# Side-chain edits in a minibinder against an SMI1/KNR4 family protein

The target was an SMI1/KNR4 family protein from *Undibacterium* sp., or possibly one domain of it. Its site combined a helical surface of hydrophobic and acidic residues, spanning D137 to M159, with loops carrying Y171, D182 to G185, and R208 to D211.

Target sequence: MNSSARARPSTAFQPFNPEGFFFVRTSKKMTSRQISDKIICRIVINPRFRILSNPSKEATMLQHLNAIKQIFSDKNALELMQLNPGASEEELLELERHLGVTLPADFKEYLSVHNGQQGQDGMIFNEPLLSIEQIKDEWTTWYEIGEDGTMNDDCAEFMSANPVGHVKPMYTNPKWIPFTHDGGGNHIGIDLDPDVKGTLGQVIIFGRDEDEKSVMATSFTEFLATVVHHLKNQVDG

Starting binder: DRRRRRDRLRRILRFLLYKLELYAIFLRRYLERRRRDRDRDRDRNSYYNRRINRRFYEQMRETLRQIEEVLRELA

Predicted starting complex, target first:
């Protein structure tokens, strides 16, 4: 028990921020431009708004992954990402056993091509892709945190979902499988226990500072499509 | 009334203390990972490590600020 955790006056910082992976922000109140940028990012990421953008092409997971790699290569940045070689079938089976789940086929296909990245510059919305070893480590940490249910019970009133009814408004859930990491316990991940309106295998934002659990896409493949769209628009601002 | 408000403030305080506990857990894991990386690659200079250090600091300060506000309201 940390009895020395008494508060000190704070002068500078904004509330912690579920949208932090879009921008590095100061602790000041948001300007009109910052609010506009936040709205634009939500439109691009939110599957509802992405559906309105009319995705007319049937690109595969690999086609999206290769498009992302090409964008970084065109900027002479792909080698800095240090993408790992693919995981073996044995490593994928062991991952599923460790997690106690069956992972979506497209996500396993991705890991068989690249087992996350060793690079420290984030490839996915400025967050690094986790290796299987790192997925197990982050998942196990969260599993142990949430194991007795007490944190979920005590914090339920402070959790929310976006969209409502698509993701369960919980602090922790062992069916949420992280695949990115911001270094502070916040993740993009696979949701294998969606709420009644959600989709099994949907991609969500969750973690320590993500009090609002947000759906980013209805599958890993569609999530990568969203990343491609974001990267193509990010260069122009 | 005052009792209901104080009960809600106590629940908020407990929530914020959970956030502080989570901060400590993930900071320890970050420091352990950084120690292992330093042993393998001492010249490693990383935007990720600088960004993570600033993010931990900002998040901790905000959580502490919120705790201070709740404690002031409970006084």
């Amino acid at each position: 028990m940390n009895s020395s955790a008494r508060a000190r006056p704070s002068t500078a910082f904004q509330p912690f921020n579920p949208e932090g992976f879009f921008f590095v922000r100061t602790s000041k109140k948001m300007t009109s431009r910052q609010i506009s940028d936040k709205i634009i990012c939500r439109i691009v990421i939110n599957p509802r708004f992405r559906i309105l953008s009319n995705p007319s092409k049937e690109a595969t997971m690999l086609q999206h992954l290769n498009a992302i790699k090409q964008i970084f290569s065109d900027k002479n940045a792909l080698e800095l990402m240090q993408l790992n070689p693919g995981a073996s079938e044995e490593e994928l089976l062991e991952l599923e056993r460790h997690l106690g789940v069956t992972l979506p086929a497209d996500f396993k296909e991705y890991l068989s091509v690249h087992n996350g990245q060793q690079g420290q510059d984030g490839m996915i919305f400025n967050e690094p892709l986790l290796s299987i070893e790192q997925i197990k480590d982050e998942w196990t940490t969260w599993y142990e945190i949430g194991e007795d249910g007490t944190m979920n019970d005590d914090c339920a009133e402070f959790m929310s979902a976006n969209p409502v009814g698509h993701v369960k408004p919980m602090y922790t859930n062992p069916k949420w499988i992280p695949f990115t990491h911001d270094g502070g316990g916040n993740h993009i991940g696979i949701d294998l226990d969606p709420d009644v309106k959600g989709t099994l295998g949907q991609v969500i934002i969750f973690g320590r500072d993500e009090d609002e659990k947000s759906v980013m896409a209805t599958s890993f493949t569609e999530f990568l499509a969203t990343v491609v769209h974001h990267l193509k628009n990010q260069v122009d601002g | 009334d005052r009792r209901r408000r104080r009960d809600r403030l106590r629940r908020i305080l407990r929530f914020l203390l959970y956030k502080l506990e989570l901060y400590a857990i993930f900071l320890r894991r970050y420091l352990e990972r950084r120690r292992r990386d330093r042993d393998r690659d001492r010249d490693r200079n990383s935007y990720y490590n600088r960004r993570i250090n600033r993010r931990f600091y900002e998040q901790m300060r905000e959580t502490l600020r919120q705790i201070e506000e709740v404690l002031r309201e409970l006084a």

The 75-residue binder laid its first helix along the helical surface and its second against the loops. All structures and outcomes were computed, by predicting each complex and evaluating its interface, rather than measured. Each variant was built on the baseline, the best design up to that point. Edits always refer to the binder.

## R14K/Y18L/E68T

R14K/Y18L/E68T scored below the starting design. Binder Y18 had rested against target M151, D154 and C155 and hydrogen-bonded to D154, whereas leucine reached only M151. The new salt bridge from binder K14 to target D154 apparently did not compensate. Binder F15 and K19 also lost contact with target Y171.

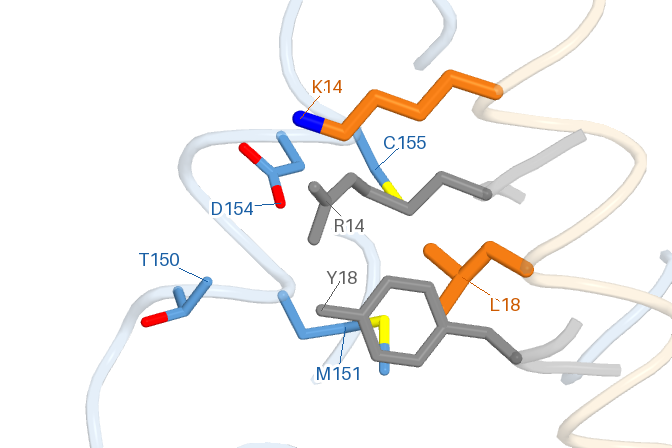
Y18L and R14K near target M151, D154 and C155, with old side chains gray, new ones orange and target residues blue. Throughout, dashed lines are the polar contacts of just the one model drawn; the text follows the consensus of the predictions, so the two can differ.

## F26S/R55Y/R61A/E62D

Predicted affinity was lower with F26S/R55Y/R61A/E62D. The ring of binder F26 had covered target T141, W142, I145, G184 and G185, but serine only grazed the glycines, probably leaving a gap. R55Y also removed a salt bridge to target D182.

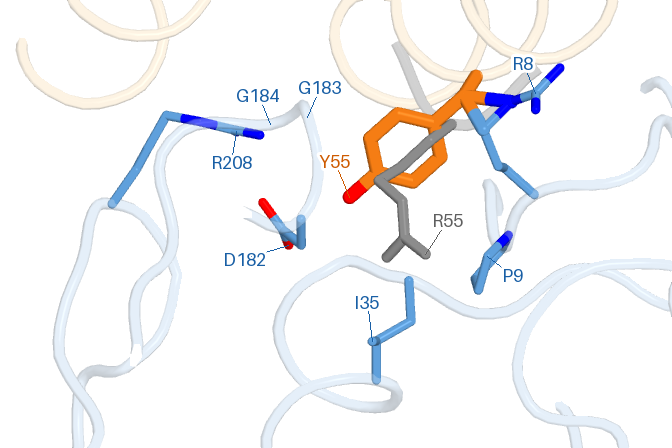
R55Y near target D182, G183, G184 and R208.

## Y18L/I25H/L64K

Y18L/I25H/L64K was a poorer predicted binder. Leucine again kept only target M151, and the more polar histidine largely gave up the contact of binder I25 with target I145. L64K, away from the target, may have disturbed the binder's own packing.

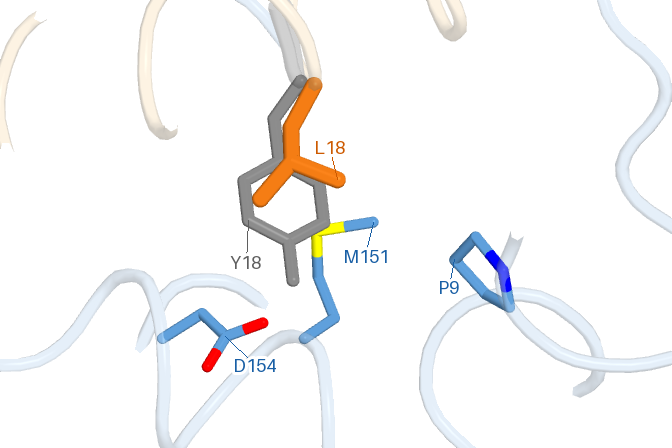
Y18L near target M151 and D154, with the old binder superposed on the new pose.

## Y30F/E58T/R65L/E68Q

Y30F/E58T/R65L/E68Q scored level with the baseline and was not retained. Binder position 30 only brushed target G183 with either ring, and the other three positions had no stable target contact.

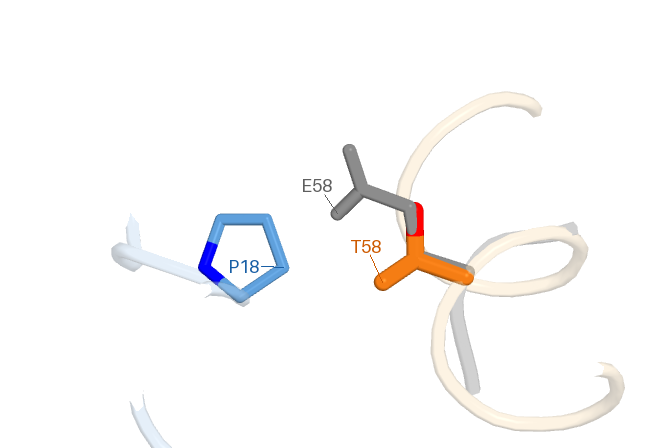
E58T near target P18, with the old binder overlaid on the new pose.

## R44I/Y48F/F56V

R44I/Y48F/F56V left predicted affinity about unchanged. Binder I44 found target L80, while position 48 left Q120 and P128, and V56 kept G184 but not G183. Binder K19 lost its hydrogen bonds to target Y171 and R208, suggesting that this loss alone need not be costly.

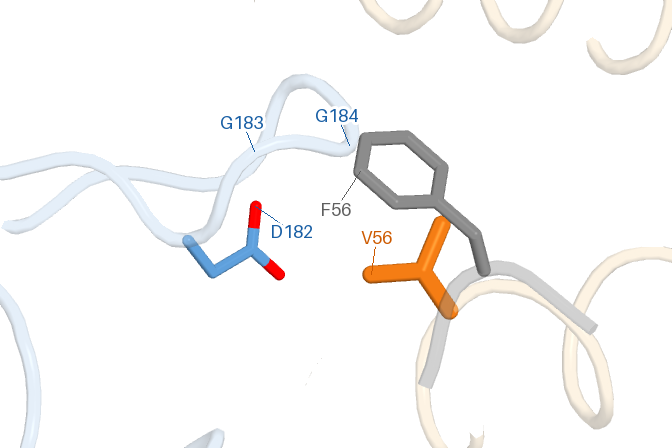
F56V beside target D182, G183 and G184, with the old binder superposed on the new pose.

## Y18W/R29K/R55D

Y18W/R29K/R55D gave a predicted gain and became the baseline. Tryptophan preserved the tyrosine's contacts, including the hydrogen bond to target D154, and extended to T150. Binder K29 bridged target D137 as well as E138, while D55 gave up the salt bridge to D182. The broader ring plausibly helped, although its effect was not isolated.

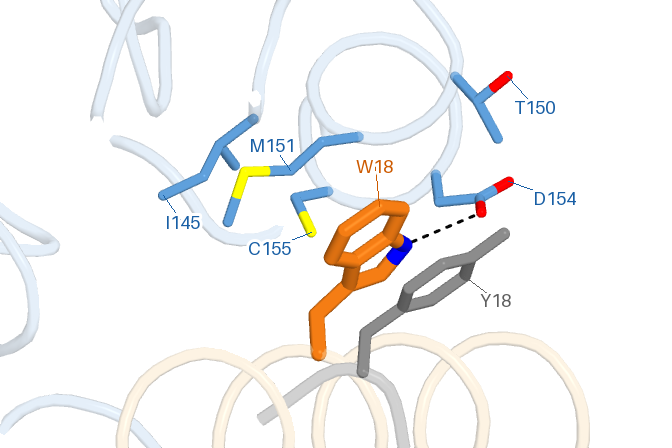
Y18W against target T150, M151, D154 and C155.

## D1Y/F26Q/Y48Q

The modelled interaction grew weaker with D1Y/F26Q/Y48Q. Binder Q26 hydrogen-bonded to target H181 and stayed against G184 and G185, but left T141, W142 and I145. Binder Q48 added a hydrogen bond to target D121. These polar bonds seemed a poor exchange for burying a phenyl ring.

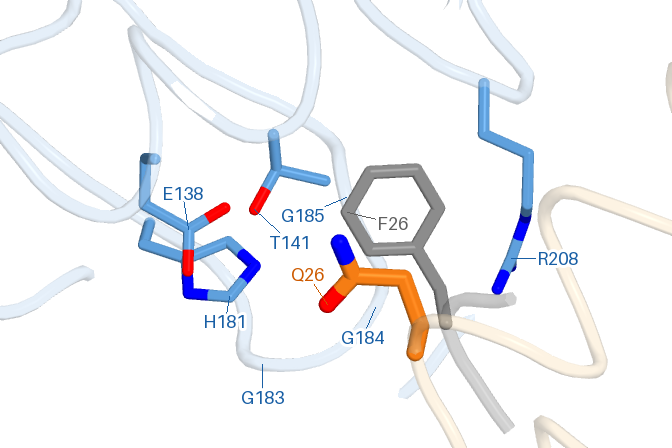
F26Q among target T141, H181, G184 and G185.

## R8A/K29R/I52V

R8A/K29R/I52V brought no clear predicted change. Binder position 8 lost its salt bridge to target E157, and position 52 its faint contact with D182 and G183. Arginine reproduced the lysine's bonds to target D137, E138 and T141, so either basic residue appeared to suit position 29.

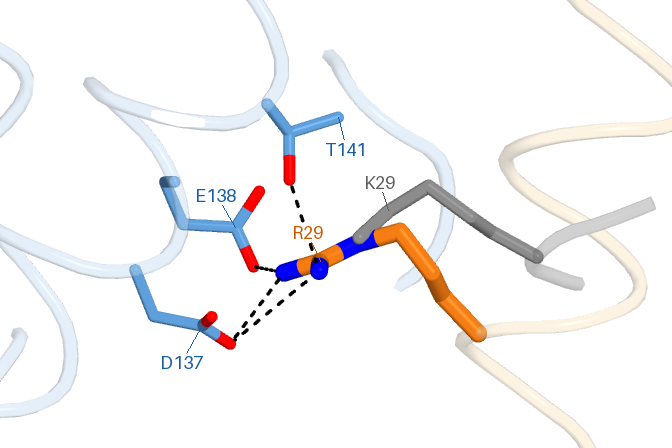
K29R facing target D137, E138 and T141.

## K29R/E62D/V70D

A predicted loss followed K29R/E62D/V70D, and the binder adopted a different pose. Binder R29 missed target D137 this time, and D62 lost the glutamate's contact with target F16. Since K29R had just been tolerated, another possibility was that the charge of V70D unsettled the second helix.

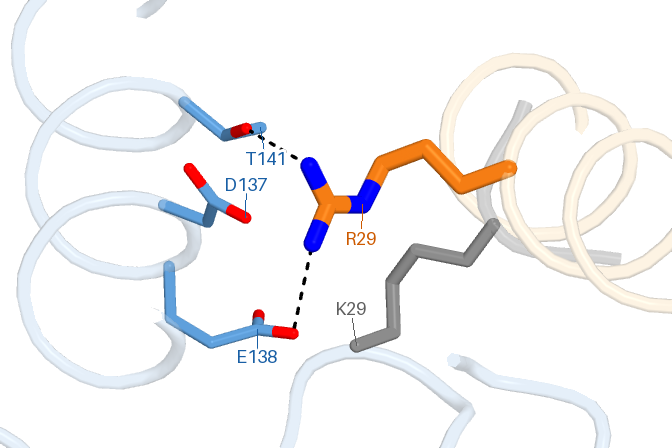
K29R near target D137, E138 and T141, with the old binder overlaid on the new pose.

## F15W/I25F/E58H/Q66M

F15W/I25F/E58H/Q66M scored below the baseline. Binder F15 had sat among target C155, F158, M159 and Y171, but tryptophan kept only the first two, perhaps being too bulky to settle there. The loss came despite binder F25 adding target A12 and T141 to its I145 contact.

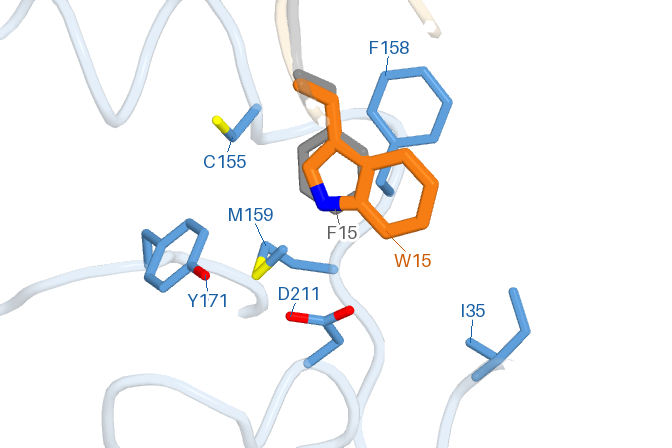
F15W near target C155, F158, M159 and Y171, with the old binder superposed on the new pose.

## R8Y/E62A/R65E

R8Y/E62A/R65E was about as good a predicted binder as the baseline. Binder position 8 traded the salt bridge to target E157 for aromatic contact with F158. Neither losing target F16 through E62A nor removing a like-charge pairing with target R8 through R65E had an evident net effect.

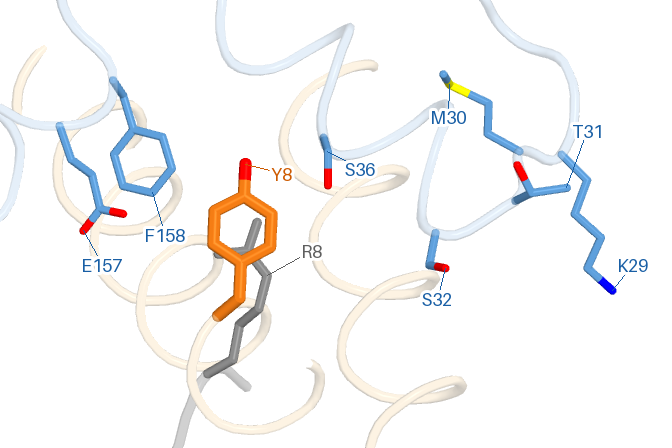
R8Y beside target E157 and F158.

## R8Q/R11V/E73D

Predicted affinity held steady with R8Q/R11V/E73D. Both salt bridges to target E157 disappeared, although binder V11 lay against E157 and F158. These ion pairs at the edge of the site probably contributed little, as is common where water competes for the charges.

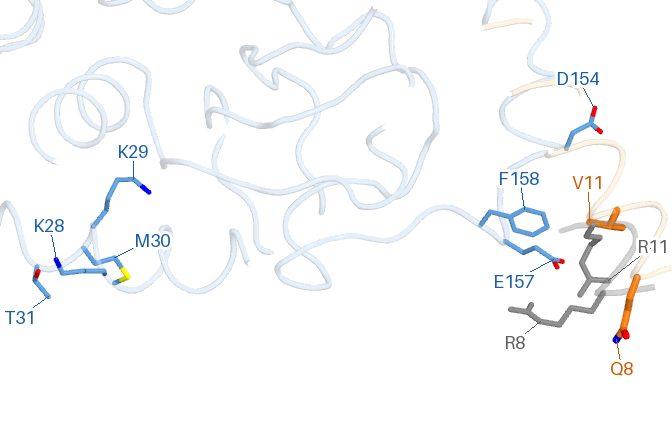
R11V and R8Q near target D154, E157 and F158.

## D1G/R8Y/Y48F

D1G/R8Y/Y48F scored on a par with the baseline, which stayed in place. Binder Y8 again swapped target E157 for F158, and F48 settled against Q120, which the tyrosine had only grazed. Position 1 remained clear of the target.

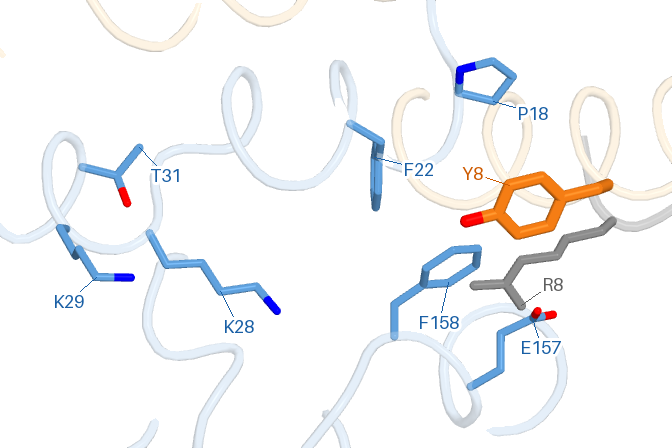
R8Y next to target E157 and F158.

## R2W/F15W/W18L/E62N

R2W/F15W/W18L/E62N weakened the modelled interaction. Binder L18 retained only target M151, abandoning T150, D154 and C155. Binder W15 again missed target Y171, and K19 lost its hydrogen bonds to Y171 and R208. Poorer fit at positions 15 and 18 was a likely cause, but their shares could not be separated.

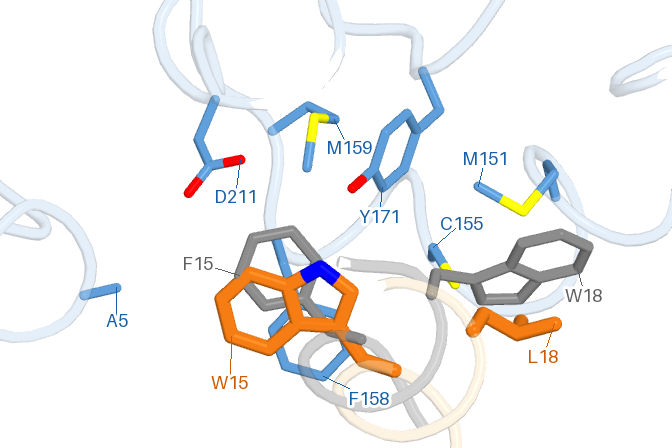
F15W and W18L near target M151, C155, F158, M159 and Y171.

## L16V/I52W/R61Q

Predicted affinity fell with L16V/I52W/R61Q, and the pose was different. Only binder I52 had touched the target, lightly, at D182 and G183, and none of the new residues made a stable contact. The contacts therefore did not explain the loss.

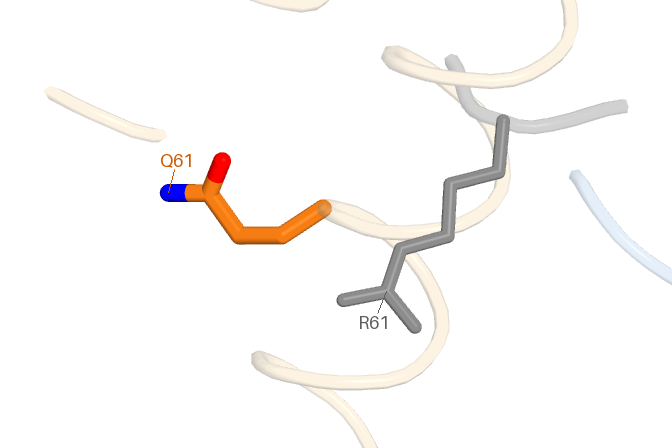
R61Q, with the old binder overlaid on the new pose and no target residue close enough to draw.

## R8Y/S46A/Y48F/Q59K

R8Y/S46A/Y48F/Q59K scored above the baseline and replaced it. Binder Y8 and F48 met target F158 and Q120, as they had earlier without a predicted gain. Binder K59 only brushed target R208 and D209, and A46 made no stable contact. Alanine may have favored the helix, or lysine the acidic D209, but the contacts left the cause unresolved.

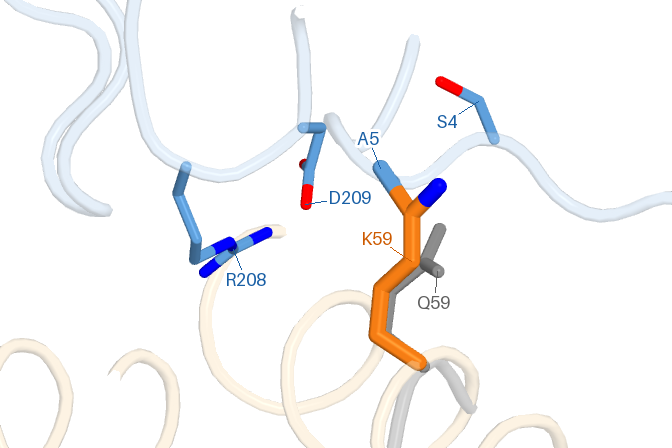
Q59K near target R208 and D209, with the old binder superposed on the new pose.

## The resulting design

The best design carried R8Y/Y18W/R29K/S46A/Y48F/R55D/Q59K. It scored above the starting binder, and its interface was predicted with confidence.

Final sequence: DRRRRRDYLRRILRFLLWKLELYAIFLRKYLERRRRDRDRDRDRNAYFNRRINRDFYEKMRETLRQIEEVLRELA

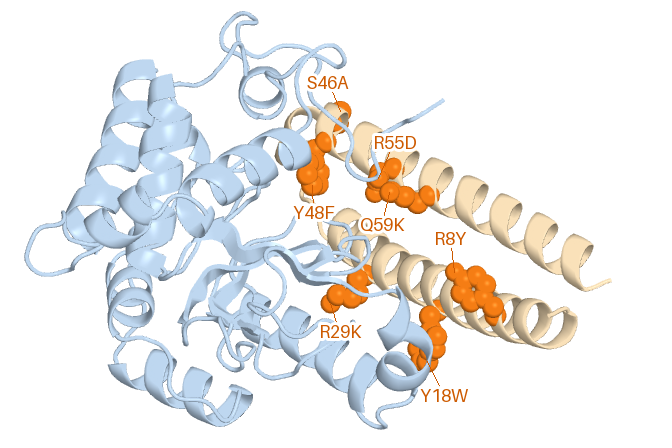
The final complex, with the target pale blue, the binder pale orange and side chains that differ from the start as orange spheres.

## What the predictions favored

The predictions favored three aromatic anchors on the binder's first helix. These were phenylalanine at 15 against target C155, F158, M159 and Y171; a large hydrogen-bonding ring at 18 over M151, D154 and C155; and phenylalanine at 26 between W142, I145 and the G184–G185 loop. Binder L22, never edited, and I25 completed this hydrophobic face.

Around it, lysine or arginine at binder position 29 suited target D137 and E138, and the unedited K19 engaged target Y171, R208 and D211. Salt bridges to target E157 and D182 appeared dispensable, and binder positions 8 and 11 accepted uncharged residues.

Every variant with tryptophan at 15, leucine at 18, or serine or glutamine at 26 gave a predicted loss, as did both that replaced I25. Although these edits never came alone, the predictions argued for avoiding them, and for caution with the binder's hydrophobic L16, L64 and V70, even though these lay away from the target.